Interviewer: The target is ribonuclease VapC from Halobacteria: MKVFVDSNVFVASVTDEPPRGDVATALLNRDFEFCTSILNLMEIRSVLTKKKRTEQSEVEDVLEDIYGTIDIYAPEISDQISAYSIQRDSLLYTMDCVLLALADDIEATLVTFDGELLDNGAVSPDELLEQA

The starting minibinder is: NEYRELYERFIRVVRKYYEAAGDYERARYYEEMYESIMRRYRGSRLLRFFLRNLRNRARRDGERLLQ

Predicted starting complex, target first:
């Protein structure tokens, strides 16, 4: 199973964020084919440096490790056109629409804590752990 | 022990796809990446995540090179 990891799952795990950090880490230690997008890496950088005040050298190390170990996708023009249509039907934020379109394009399951994405076809880490 | 088995699975991939092909630059890259991850995530609950995925990526990239 290919699993597309949303930024908040990585952030929760990396920062050991109570209570979500434990379930995020448990998911990441399952034997799935993990992937994410370059947009997600950019969002992780912003969250860790600006909200968590993590030193940028440490943030860049984590990003390099993610980039070097799992597949990283970038949206193509067709994904962006699909996201445009998703936005019309859902009124989700732009980033969320792009992630849904990209995950569908690569036939991956989008895993996230974001409630609006969960309402639109993504799954939570808990739900994936229950599929054991 | 678990760390020895993780390394043995990883190094087998590097030998099969890179050292055997004479691609010592990529073999060194993956070995250095492995050591960096071991050093950075020692004692971390994410160590196995990174090492397993590094091995899987090295395998996939190596398989493409044989085609």
């Amino acid at each position: 199973m290919k699993v597309f990891v949303d930024s908040n799952v990585f952030v929760a795990s990396v920062t050991d964020e109570p209570p979500r950090g434990d379930v995020a880490t448990a998911l990441l230690n399952r034997d799935f084919e993990f992937c994410t997008s370059i947009l997600n890496l950019m969002e992780i950088r912003s969250v860790l440096t600006k909200k968590k005040r993590t030193e940028q050298s440490e943030v860049e190390d984590v990003l390099e490790d993610i980039y070097g170990t799992i597949d990283i996708y970038a949206p193509e023009i067709s994904d962006q056109i699909s996201a445009y249509s998703i936005q019309r039907d859902s009124l989700l934020y732009t980033m969320d629409c792009v992630l849904l379109a990209l995950a569908d394009d690569i036939e991956a399951t989008l895993v996230t804590f974001d409630g609006e994405l969960l309402d639109n076809g993504a799954v939570s880490p808990d739900e994936l752990l229950e599929q054991a | 022990n678990e760390y020895r088995e993780l390394y043995e699975r990883f190094i087998r991939v590097v030998r099969k796809y890179y050292e055997a092909a004479g691609d010592y630059e990529r073999a060194r890259y993956y070995e250095e990446m492995y050591e960096s991850i071991m050093r950075r995530y020692r004692g971390s609950r994410l160590l196995r995540f990174f090492l397993r995925n590094l091995r899987n990526r090295a395998r996939r990239d190596g398989e493409r090179l044989l085609q």

Designer: All structures and binding effects here are model predictions, so experiments might show something different.

Interviewer: The first design makes R40M and L46V in the binder. Arg40 forms salt bridges with the target's Asp61 and Asp65, and Leu46 rests against its Val14 and Leu28. What happens?

Designer: The pair is expected to hurt badly, so the starting design remains the parent, the one we build on. No reliable binding arrangement emerges. Methionine removes a charge facing acidic residues and valine shortens a hydrophobic side chain, so either could be responsible.

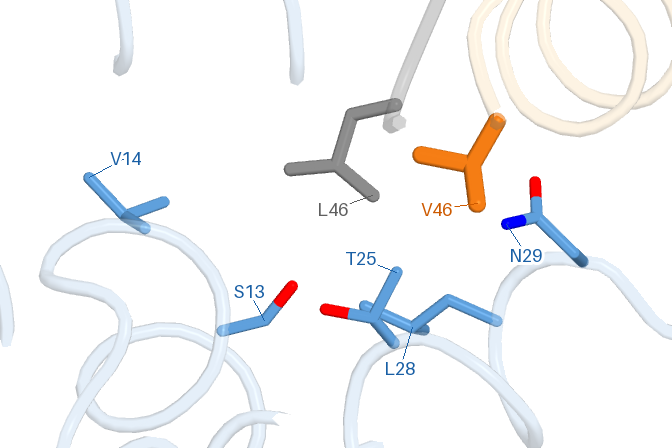
L46V, overlaid on the parent's pose near target Val14 and Leu28, with the old side chain gray, the new one orange and target residues blue. Throughout, dashed lines are the polar contacts of just the one model drawn; some don't hold up in repeat predictions, and the text doesn't count them.

Interviewer: What about L54Y and R60N, in the binder's third helix? Leu54 touches the target's Thr69, and Arg60 pairs with its Asp71.

Designer: These are expected to hurt, and we keep the parent. Tyr54 still meets Thr69, but Asn60 has no lasting contact, and binder Arg40 stops leaning on target Asp61. The lost salt bridge is a plausible cost, though the bulkier tyrosine may contribute.

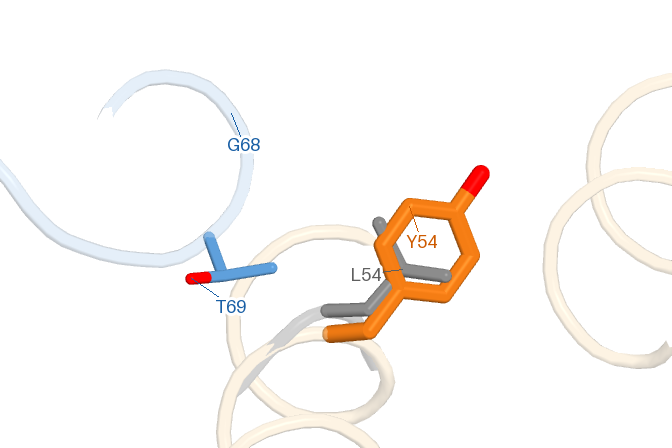
L54Y beside target Gly68 and Thr69.

Interviewer: Next come Y3E and R57K. Tyr3, in the first helix, has no stable target contact. Arg57, in the third, lies against target Gly68 and Thr69 and hydrogen-bonds to the backbone of Tyr67 and Gly68.

Designer: Together they are expected to help, and this becomes the parent. Glu3 stays unengaged, while Lys57 keeps the packing without the hydrogen bonds. Binder Arg60 gains a salt bridge to target Glu33, which may explain the benefit, but neither change can be credited alone.

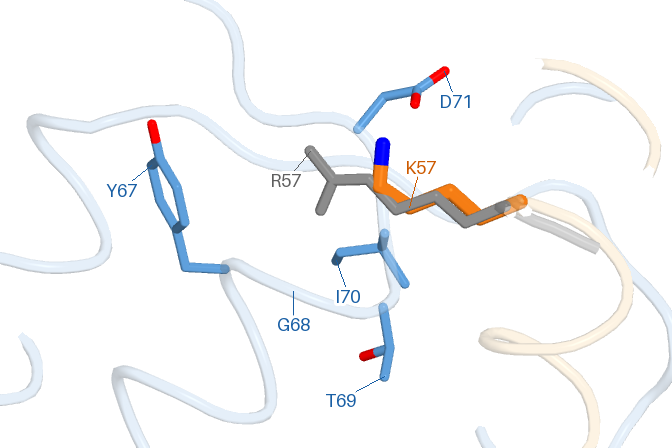
R57K with target Tyr67, Gly68 and Thr69.

Interviewer: And N53D with R60F? In the third helix, Asn53 sits against target Thr69 and Ile70, while Arg60 now bridges to Glu33 and Asp71.

Designer: I expect them to hurt severely, so both are dropped. The binder cannot be placed with confidence. Adding a negative charge while removing a positive one probably suits this acidic surface poorly.

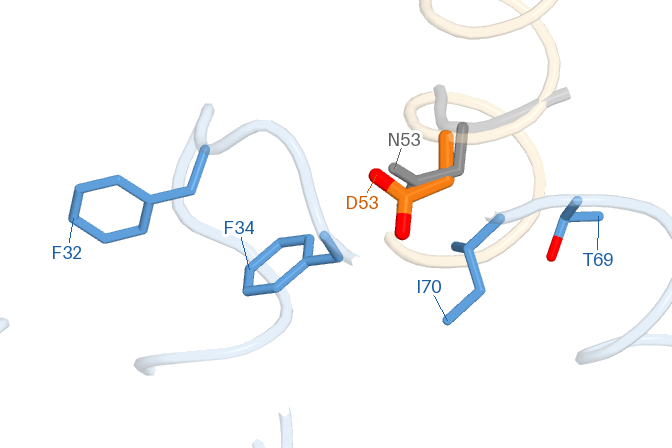
N53D among target Phe32, Phe34, Thr69 and Ile70.

Interviewer: How do Y41R and F50M fare? Tyr41, in the second helix, touches and hydrogen-bonds to target Asp65. Phe50, in the third, covers target Asp65, Ile66 and Thr69.

Designer: They are expected to hurt a great deal, and the parent stands. Arg41 forms a salt bridge with Asp65, but Met50 reaches only Asp65, and backbone hydrogen bonds to target Asn29 disappear. Losing the hydrophobic contact with Ile66, or the ring at position 41, may outweigh the new charge pair.

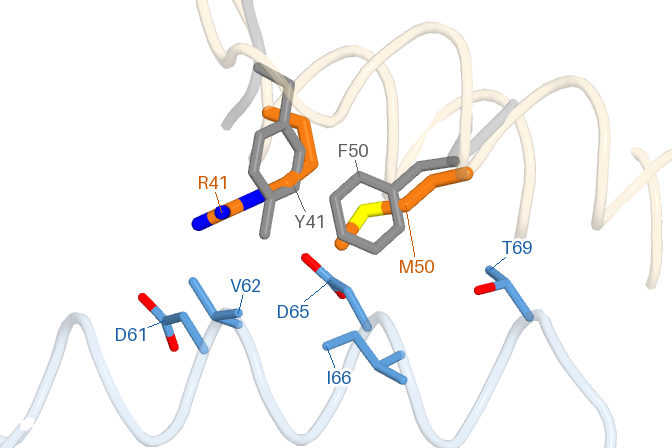
Y41R and F50M near target Val62, Asp65, Ile66 and Thr69.

Interviewer: What does S36R do? Ser36, in the second helix, has no consistent partner on the target.

Designer: This change is expected to help and is carried forward. Arg36 lies along target Glu64 and forms salt bridges with Glu64 and Asp65, and binder Arg40 now reaches Glu64 too. As the only change, it earns the credit, probably because a long, positive side chain can span the gap to this acidic patch.

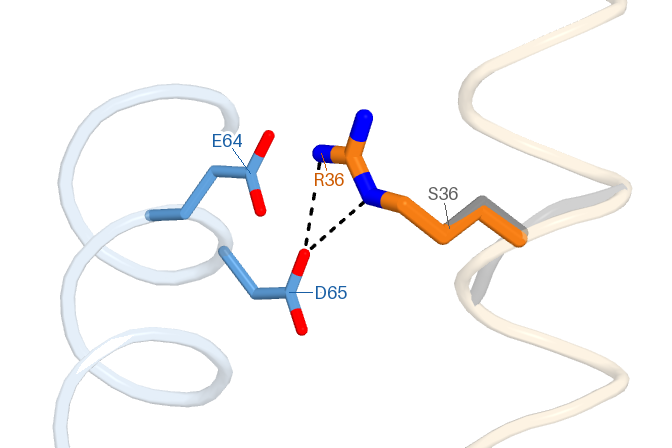
S36R with target Glu64 and Asp65.

Interviewer: Now take R36E and F50S. Arg36 has those salt bridges, and Phe50 still covers target Asp65, Ile66 and Thr69.

Designer: That combination is expected to hurt greatly and is discarded. The binder adopts a different pose, with Glu36 disengaged and Ser50 hydrogen-bonding to target Asn29. Charge repulsion and the loss of a large hydrophobic group could both undermine the earlier arrangement.

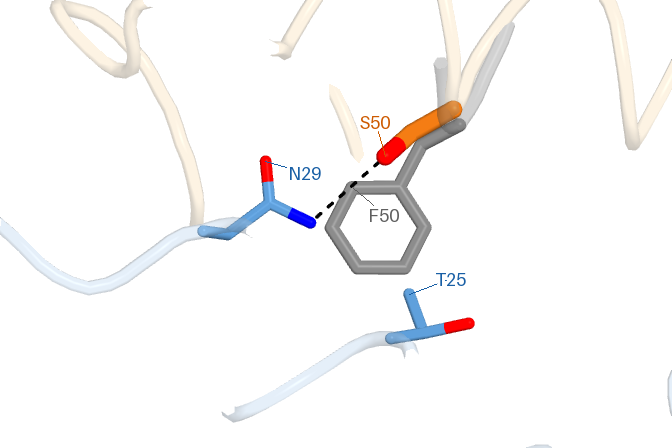
F50S near target Thr25 and Asn29, with the parent overlaid on the new pose.

Interviewer: Suppose R36E comes with F50G instead, starting from those same contacts?

Designer: It too is expected to hurt badly, leaving the parent in place. This time no dependable pose appears. Glycine removes the side chain entirely and tends to destabilize helices, but since both designs include the charge reversal, the two positions' effects cannot be separated.

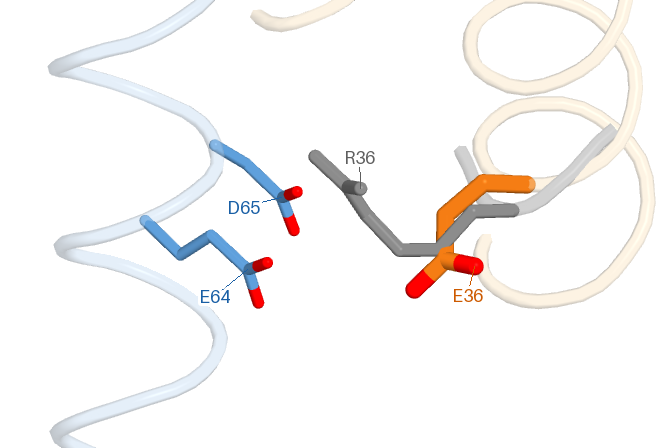
R36E, overlaid on the parent's pose beside target Glu64 and Asp65.

Interviewer: What of L46I and R60A? Leu46, early in the third helix, meets target Val14 and Leu28, and Arg60 pairs with target Asp71.

Designer: The expectation is that they hurt, so neither is kept. Ile46 only grazes target Ser13, Val14 and Leu28, and Ala60 loses the salt bridge. A side chain that branches near the backbone, like this isoleucine or the earlier valine, may fit less well than leucine, although neither appears alone.

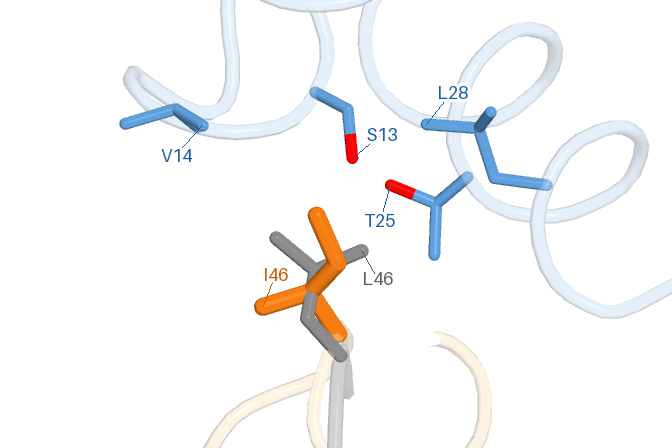
L46I near target Ser13, Val14 and Leu28.

Interviewer: Then Y41N and N53Q. Tyr41 contacts and hydrogen-bonds to target Asp65, and Asn53 touches target Thr69 and Ile70.

Designer: These are expected to hurt substantially, and the parent stays. Asn41 keeps the hydrogen bond but loses the packing, Gln53 keeps the same partners, and backbone hydrogen bonds to target Asn29 vanish. The missing ring may matter, but the contacts don't fully explain so large an effect.

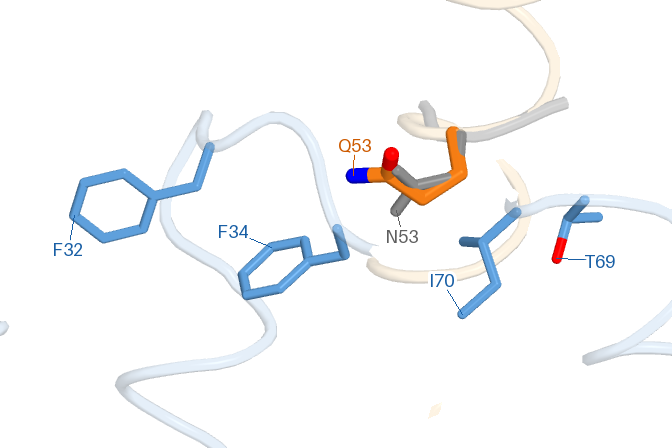
N53Q among target Phe32, Phe34, Thr69 and Ile70.

Interviewer: And M33Q alone? Met33, in the second helix, lies over target Gly68.

Designer: It is expected to hurt, so methionine stays. Gln33 finds no stable partner, and binder Arg36 no longer lies against target Glu64. Glycine leaves the target's backbone exposed, and the polar glutamine may cost something by leaving that surface without making a contact of its own.

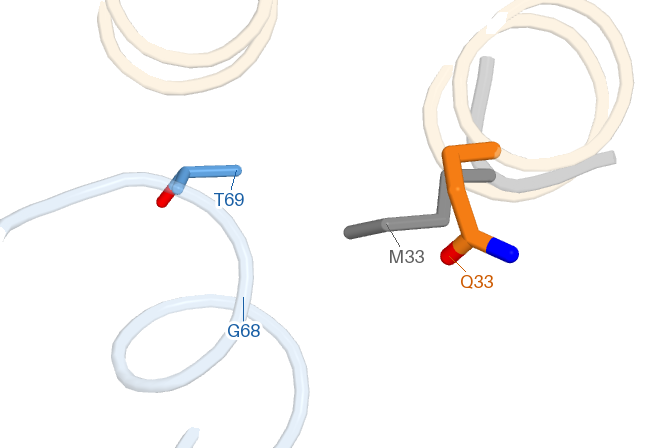
M33Q beside target Gly68 and Thr69.

Interviewer: How about Y41H with R52N? Tyr41 has its hold on target Asp65. Arg52, in the third helix, touches target Asp31 and hydrogen-bonds to the backbone of Asn29.

Designer: This design is expected to help and takes over as the parent. His41 keeps the Asp65 hydrogen bond and settles against target Asp61 and Val62, while Asn52 only brushes Asn29. Binder Phe49 gains contact with target Ile70, though Met33 loosens from Gly68. A compact polar ring may fit this site well, but its effect isn't isolated.

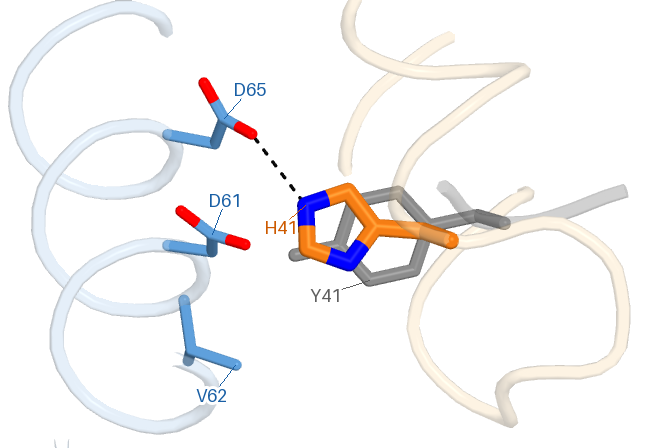
Y41H with target Asp61, Val62 and Asp65.

Interviewer: Next are E31I and R48L. Binder Glu31, in the second helix, makes no sustained target contact, and Arg48, in the third, leans on target Asn29.

Designer: They are expected to make little difference, so the parent is retained. Ile31 remains unengaged, and Leu48 still meets Asn29. That contact apparently doesn't need a charge.

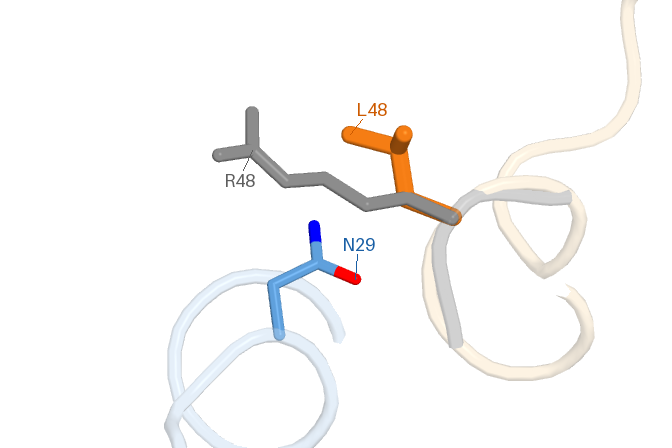
R48L beside target Asn29.

Interviewer: What about F50L and N52R? Phe50 now contacts target Val62, Asp65 and Ile66, and Asn52 skims target Asn29.

Designer: I expect them neither to help nor to hurt, and they aren't adopted. Leu50 retains Asp65 and Ile66, and Arg52 returns to target Asp31. Unlike methionine, leucine preserves the Ile66 contact, suggesting that hydrophobic fit matters more here than aromaticity, though Arg52 could be masking a cost.

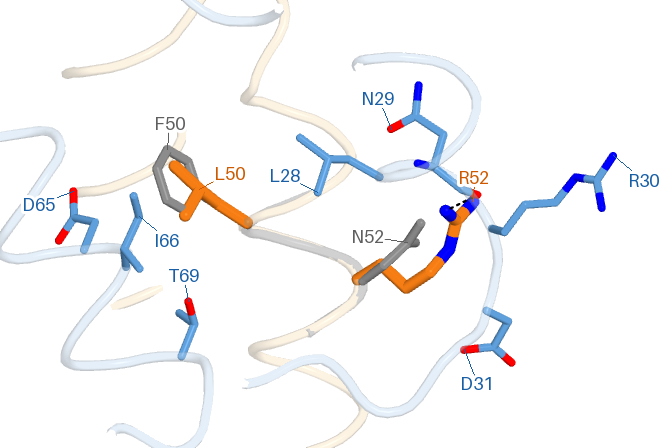
F50L and N52R with target Asn29, Asp31, Asp65 and Ile66.

Interviewer: And M33R with R48L? Met33 now has only a glancing contact with target Gly68, and Arg48 rests on target Asn29.

Designer: The expected effect is roughly neutral, and the parent is unchanged. Arg33 forms a salt bridge with target Asp65 and Leu48 keeps Asn29, but binder Asn56 loses its hydrogen bond to target Asp31. The gains and losses may cancel.

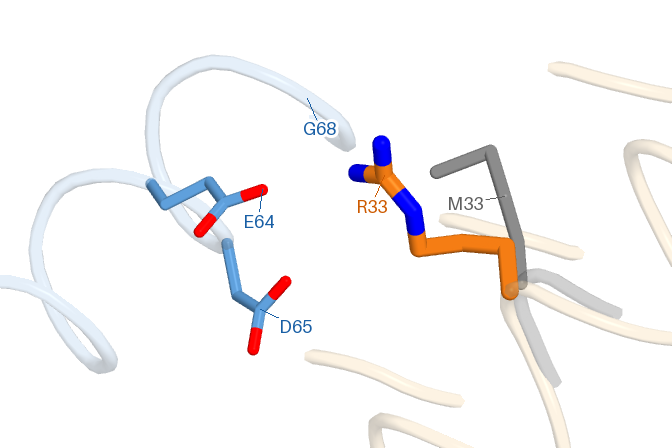
M33R near target Glu64, Asp65 and Gly68.

Interviewer: What happens with R40E? Arg40, in the second helix, forms salt bridges with target Asp61, Glu64 and Asp65.

Designer: The reversal is expected to hurt and is left out. Glu40 puts a negative charge close to Asp61 and Asp65, and binder Arg36 loses its bridge to Glu64. Repulsion replacing attraction is the likely reason.

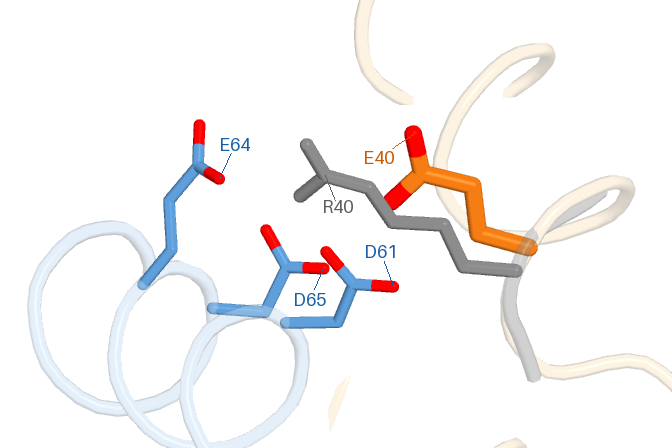
R40E with target Asp61, Glu64 and Asp65.

Interviewer: Which design comes out best overall?

Designer: The one carrying Y3E, S36R, Y41H, R52N and R57K. Together these are expected to help greatly relative to the start, and the interface is predicted with confidence. Its sequence is: NEERELYERFIRVVRKYYEAAGDYERARYYEEMYERIMRRHRGSRLLRFFLNNLRNKARRDGERLLQ

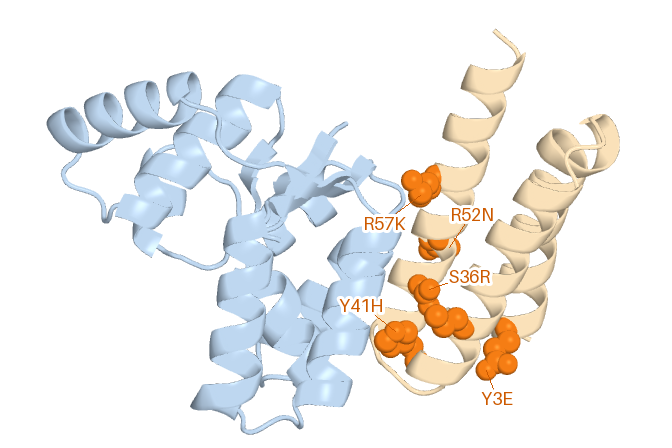
The final complex, with the target pale blue, the binder pale orange and side chains that differ from the start as orange spheres.

Interviewer: So what does this target want from a binder?

Designer: The predictions favor positive charge beside a hydrophobic center. The clearest evidence is for arginines at binder positions 36 and 40, facing the target's Asp61, Glu64 and Asp65. Nearby, position 41 seems to suit a hydrogen-bonding ring, with histidine in the best design.

In the center, they favor leucine at 46 against target Val14, and phenylalanine or possibly leucine at 50 against target Ile66. Binder Phe49 meets target Phe10, Leu28, Phe34 and Ile70, and binder Arg45 pairs with target Asp16 and Asp22, though neither is varied here. Keeping binder Asn53 and Arg60 looks prudent, but that rests on paired changes, and Arg60 has no firm contact in the final model. Position 48 appears tolerant.

The predictions argue against acidic residues facing the acidic patch and against glutamine at 33. Less certainly, they also disfavor valine or isoleucine at 46, small or polar residues at 50, and giving up the ring at 41.